Client: The target is a DUF4890 domain-containing protein from Chryseobacterium sp. CH21.

Target sequence: MSCSGDKKKGIDYNKFKTEVKLTAEQEKSFNEITAKYQQLQEQNFQAAKAQGGNMDRVALGIKNEELRAQQSIEMATVLDAPQMEKFNKFIDEIPEKDRDMTMHC

Starting nanobody sequence: QVQLQESGGGLVQPGGSLRLSCAASGSISSNSYMGWYRQVPGKERELVATIKPYGGTAFADSARGRFTISRGNAKNTVYLQMNNLKPEDTAVYYCWSLDTSPPPSETWGQGTQVTVSS

Consultant: Every structure and binding outcome here is a computed prediction, and nothing is measured.

Client: Numbering each chain sequentially, what do T100Q and P102F in the binder's CDR3 do?

Consultant: They bring a large predicted loss, so the starting design remains the running best. There, Thr100 lies against target Ser72 and hydrogen-bonds to Asn88, while Pro102 nestles among target Ala76, Asp80, Ala81 and Met84. The variant cannot be placed reliably. Larger side chains may fit badly, but neither mutation can be blamed alone.

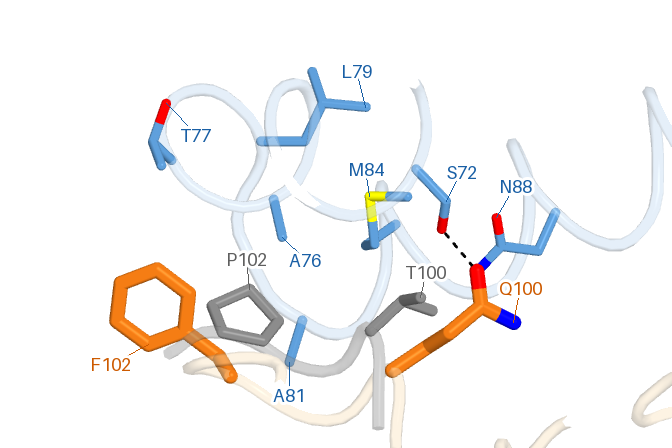
T100Q and P102F near target Ser72, Ala76, Met84 and Asn88, with old side chains gray, new ones orange and target residues blue. Only one of the repeated predictions is pictured each time, with dashes for its possible hydrogen bonds; the discussion ignores those that don't recur across predictions.

Client: What about K52R in CDR2 with L98I in CDR3?

Consultant: This variant outperforms the start in silico and becomes the running best. Lys52 forms a salt bridge with target Glu65, whereas Arg52 bridges both Glu65 and Asp92. Ile98 keeps target Ile73 but loses Ala69, which binder Trp96 now touches. Arginine's broad charged tip plausibly suits this acidic patch, though the pair shares the credit.

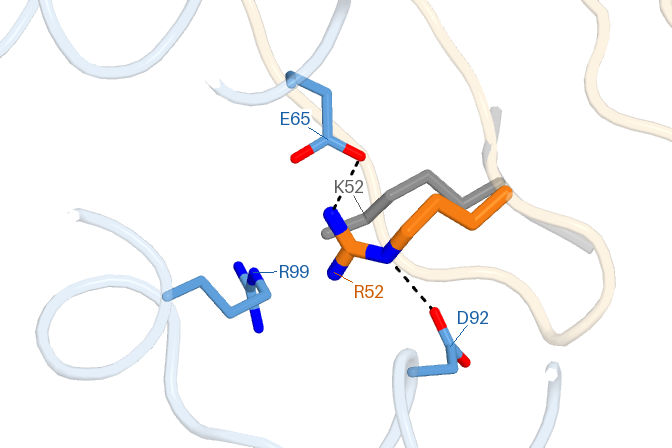
K52R beside target Glu65, Asp92 and Arg99.

Client: How do G56N in CDR2 and P104L in CDR3 fare?

Consultant: The variant is a far poorer predicted binder and is dropped. Beforehand, Gly56 only grazes target Asp92, and Pro104 rests on target Ile73, Ala76 and Thr77. No dependable binding arrangement emerges afterward. Losing proline's rigidity might unsettle the loop, but the asparagine could also contribute.

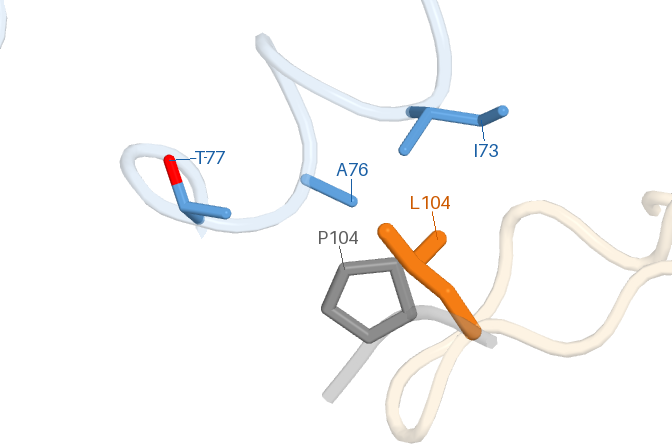
P104L beside target Ile73, Ala76 and Thr77.

Client: And R52V on its own?

Consultant: It is predicted to bind much more weakly, so Arg52 stays. The complex becomes too uncertain to read contacts from. Short, uncharged valine cannot replace the salt bridges to target Glu65 and Asp92, suggesting that reach and positive charge matter here.

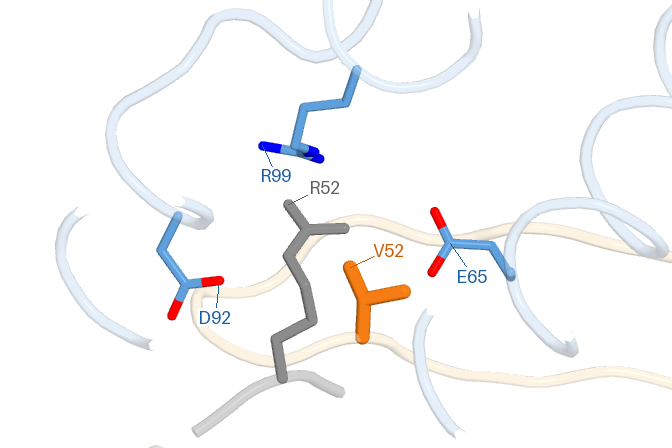
R52V with target Glu65, Asp92 and Arg99.

Client: What happens with P102I and P104K in CDR3?

Consultant: The predicted loss is large, and both prolines are retained. Their rings cover a largely nonpolar target surface including Ile73, Ala76 and Met84, while the variant finds no convincing placement. A looser loop or a charge beside that surface could be responsible.

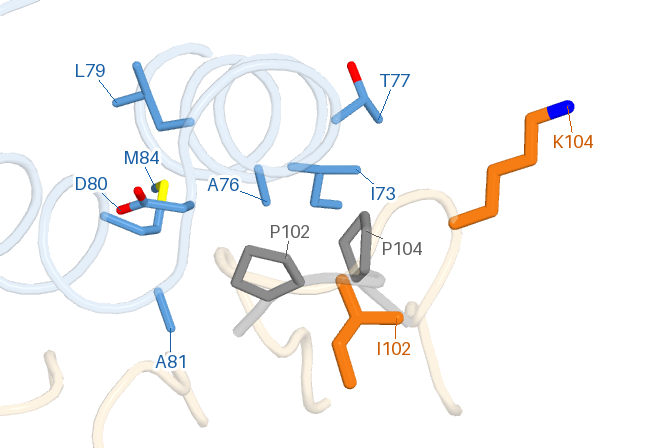
P102I and P104K laid onto the earlier design's pose, near target Ile73, Ala76, Ala81 and Met84.

Client: What about T100H and E106N in the same loop?

Consultant: They underperform heavily in silico and are discarded. Thr100 hydrogen-bonds to target Asn88 and touches Ser72, while Glu106 has no consistent partner. That makes the bulkier histidine the likelier culprit, although the mutations are not separated and the new contacts are uncertain.

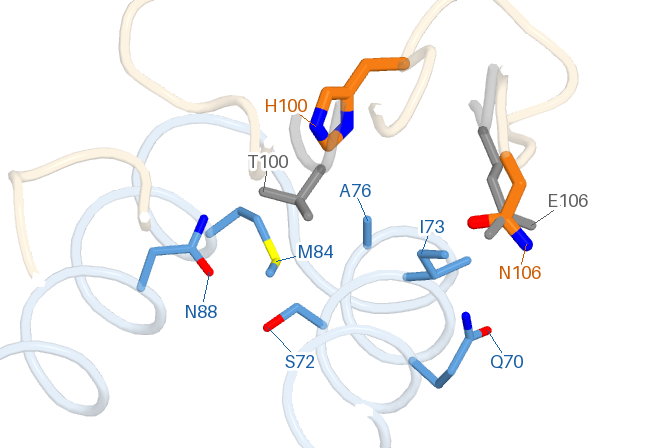
T100H and E106N laid onto the earlier design's pose, near target Gln70, Ser72, Ile73 and Asn88.

Client: How does Y33I in CDR1 compare?

Consultant: It gives a predicted gain and becomes the running best. Isoleucine touches target Ala69, as tyrosine does. Binder Arg52 picks up target Ile91 and gives up its Glu65 salt bridge, and binder Asp61 is no longer near the like-charged target Asp56. The smaller hydrophobic side chain may let the interface settle more comfortably.

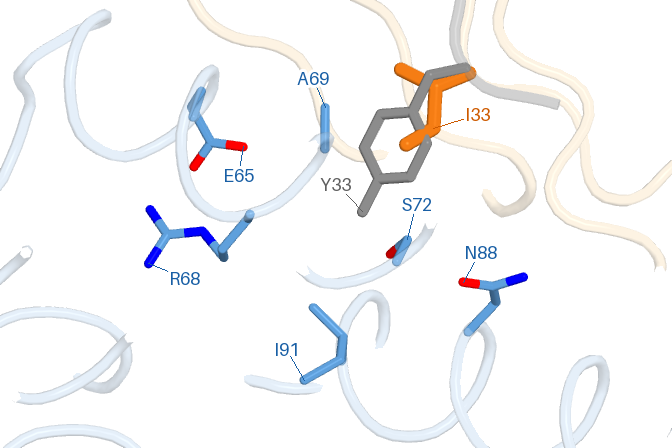
Y33I among target Glu65, Arg68, Ala69, Ser72 and Ile91.

Client: What does T50R in CDR2 do?

Consultant: It makes a poorer predicted binder, so Thr50 stays. Threonine just brushes target Glu65, while arginine forms a salt bridge with Glu66. However, despite other new contacts, binder Tyr37 and Asn31 lose their hydrogen bonds to target Glu66 and Asn88, and binder Leu47 leaves target Ile62. Accommodating the long side chain seems to cost more than it returns.

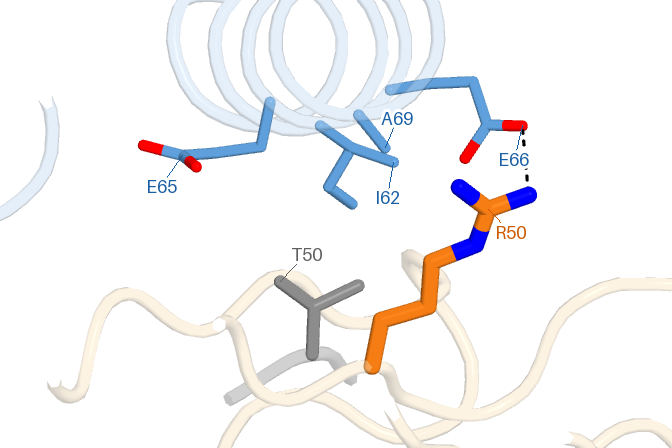
T50R near target Ile62, Glu65, Glu66 and Ala69.

Client: And N31Y in CDR1 with Y54K in CDR2?

Consultant: Binding is predicted to be much weaker, and neither is kept. In the running best, Asn31 touches target Glu85 and hydrogen-bonds to Asn88. Tyr54 lies across target Asn88, Lys89 and Asp92, with a backbone hydrogen bond to Asp92. The variant has no trustworthy pose, but replacing a broad ring with a positive charge near target Lys89 could hurt.

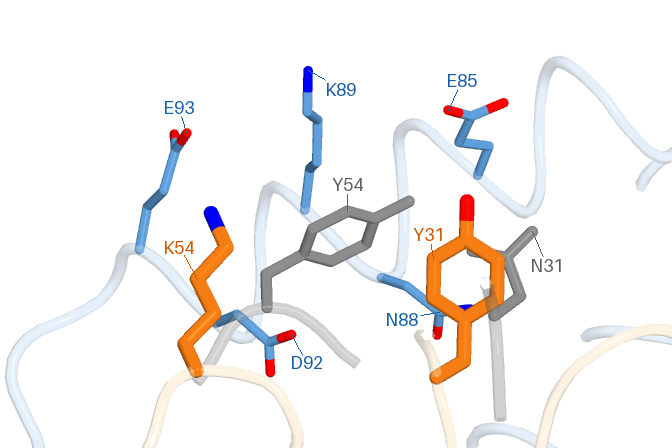
N31Y and Y54K near target Glu85, Asn88, Lys89 and Asp92.

Client: What about N31K with I98V?

Consultant: That pair underperforms in silico and is set aside. Lys31 loses the hydrogen bond to target Asn88 and only skims Glu85, forming no salt bridge. The smaller Val98 still touches target Ile73, while binder Asp61 again approaches target Asp56. These contacts do not single out a cause.

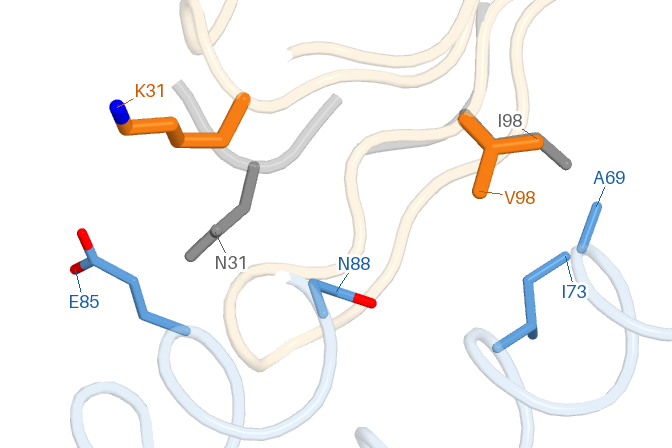
N31K and I98V with target Ala69, Ile73, Glu85 and Asn88.

Client: How do Y54W and I98L turn out?

Consultant: The result is a predicted loss, leaving the running best unchanged. Trp54 keeps tyrosine's contacts and adds target Glu85, and Leu98 regains target Ala69. Yet Arg52 switches its salt bridge from target Asp92 to Glu65, and binder Asn31 and Tyr37 lose their hydrogen bonds. The extra packing may come at the expense of polar contacts.

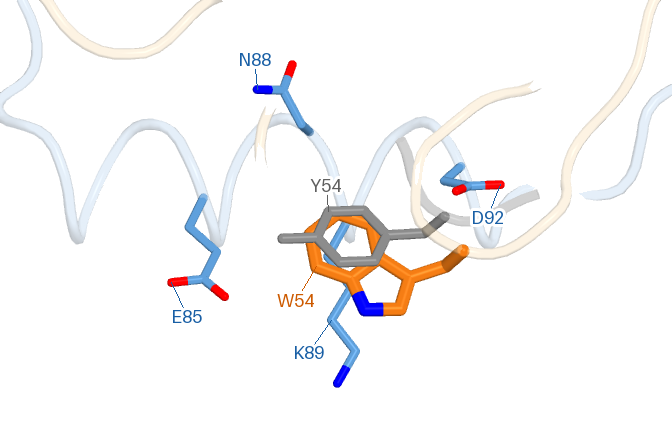
Y54W beside target Glu85, Asn88, Lys89 and Asp92.

Client: What if I33Y comes with R52G?

Consultant: This is a much poorer predicted binder and is not kept. Tyr33 trades isoleucine's contact with target Ala69 for glancing ones, and Gly52 loses both the packing against target Ile91 and the Asp92 salt bridge. New backbone hydrogen bonds to target Glu96 and Arg99 apparently cannot compensate. This fits a need for arginine, although the variant also undoes a favorable mutation.

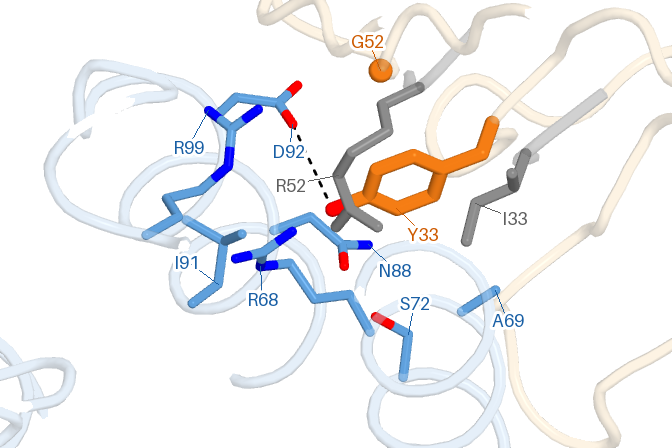
I33Y and R52G near target Ala69, Asn88, Ile91 and Asp92.

Client: What do N31S and G56S give?

Consultant: The variant is predicted to bind more tightly and takes over as the running best. Ser31 gives up the hydrogen bond to target Asn88, so that bond appears dispensable. Where glycine has no stable contact, Ser56 touches target Asp92 and hydrogen-bonds to Arg99. Binder Arg52 also gains a hydrogen bond to target Ser72. A small hydroxyl at 56 plausibly suits these charged neighbors, but its effect is not isolated.

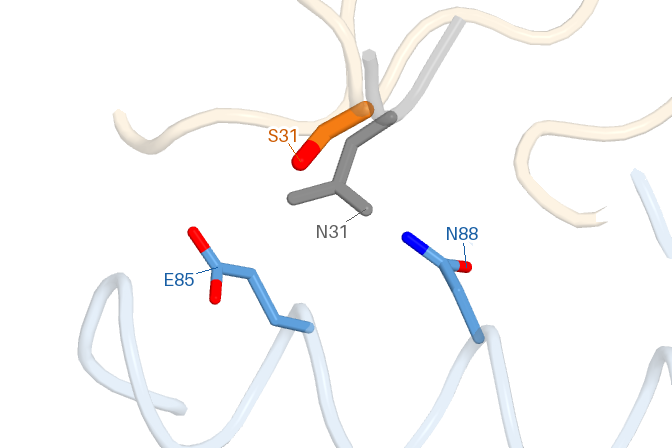
N31S beside target Glu85 and Asn88.

Client: And Y54L alone?

Consultant: It underperforms by a wide margin in silico, so Tyr54 stays. Leucine still touches target Asp92 but loses Asn88, Lys89 and the backbone hydrogen bond. Binder Arg52 loses hydrogen bonds to target Ser72 and Asn88, and binder Pro53 parts from Asn88. The flat ring probably helps seat this whole stretch of CDR2.

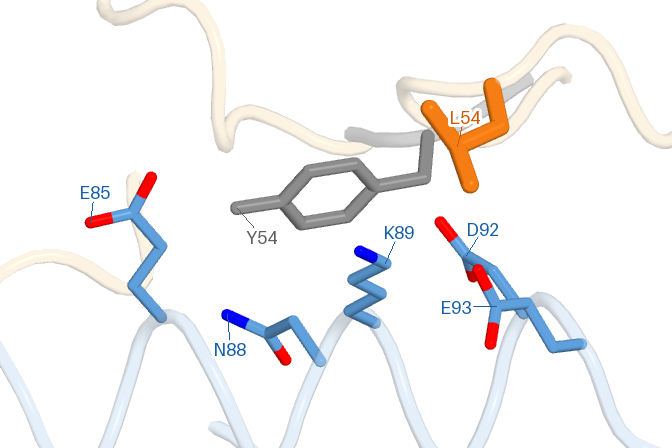
Y54L beside target Asn88, Lys89 and Asp92.

Client: How about A58W in CDR2 with I98L?

Consultant: Together they yield a predicted gain, and both carry forward. Ala58 touches only target Glu65, whereas Trp58 spans Ile62, Glu65 and Glu96 and hydrogen-bonds to Glu96. Position 98 touches target Ala69 and Ile73 both before and after. Tryptophan's large ring and hydrogen-bond donor therefore seem the likelier cause, outweighing losses such as binder Tyr37's bond to target Glu66.

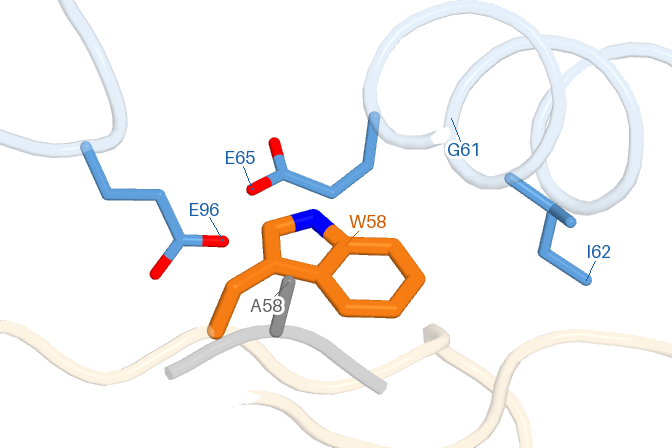
A58W near target Gly61, Ile62, Glu65 and Glu96.

Client: What happens with T50Y and R52Q?

Consultant: They cause a large predicted loss and are dropped. In the running best, Thr50 hardly reaches target Glu65, while Arg52 hydrogen-bonds to target Asn88, lies against Ile91 and pairs with Asp92. The variant's placement is unresolved. Neutral glutamine cannot form that salt bridge, and tyrosine may crowd position 50.

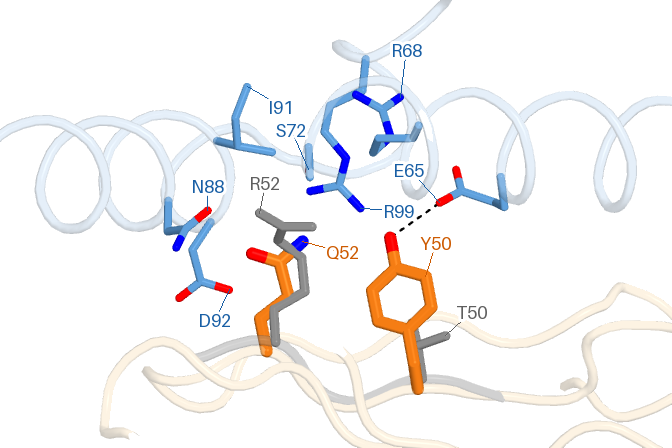
T50Y and R52Q near target Glu65, Asn88, Ile91 and Asp92.

Client: Which design is best overall?

Consultant: The one carrying N31S, Y33I, K52R, G56S and A58W, with position 98 back at leucine. It is a far better predicted binder than the start, and its interface is modelled with confidence.

Final sequence: QVQLQESGGGLVQPGGSLRLSCAASGSISSSSIMGWYRQVPGKERELVATIRPYGSTWFADSARGRFTISRGNAKNTVYLQMNNLKPEDTAVYYCWSLDTSPPPSETWGQGTQVTVSS

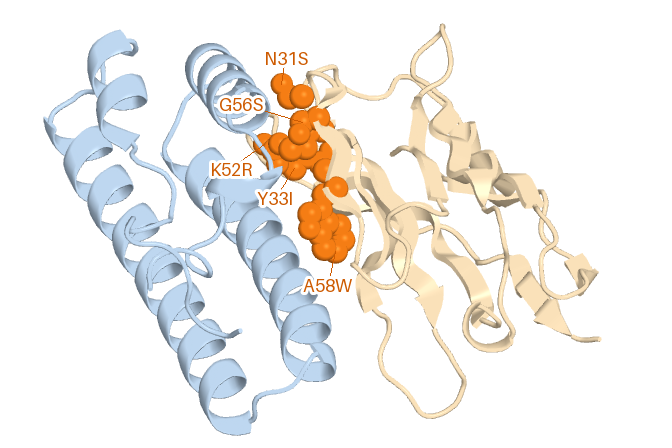
The whole final complex, with the target pale blue, the binder pale orange and side chains that differ from the start as orange spheres.

Client: So what does this target want from a binder?

Consultant: The predictions favor a CDR2 built around target Asn88, Ile91 and Asp92. That means arginine at binder position 52 for reach and charge, and tyrosine at 54 for a flat packing surface. Serine at 56, bonding to target Arg99, and tryptophan at 58, covering target Ile62, Glu65 and Glu96, also look favorable, though each arrives with another mutation.

Elsewhere, they favor isoleucine over tyrosine at binder position 33 and tolerate serine at 31. In CDR3, they support leucine or isoleucine at 98 against target Ile73, threonine at 100 bonding to target Asn88, and prolines at 102 and 104 around target Ala76, although this evidence comes from paired mutations.

They argue against short or neutral residues at binder position 52, nonaromatic ones at 54, bulky ones at 50 or 100, and replacing the CDR3 prolines at 102 and 104. An added salt bridge or larger ring can still accompany a predicted loss, so each is best weighed against the contacts it displaces.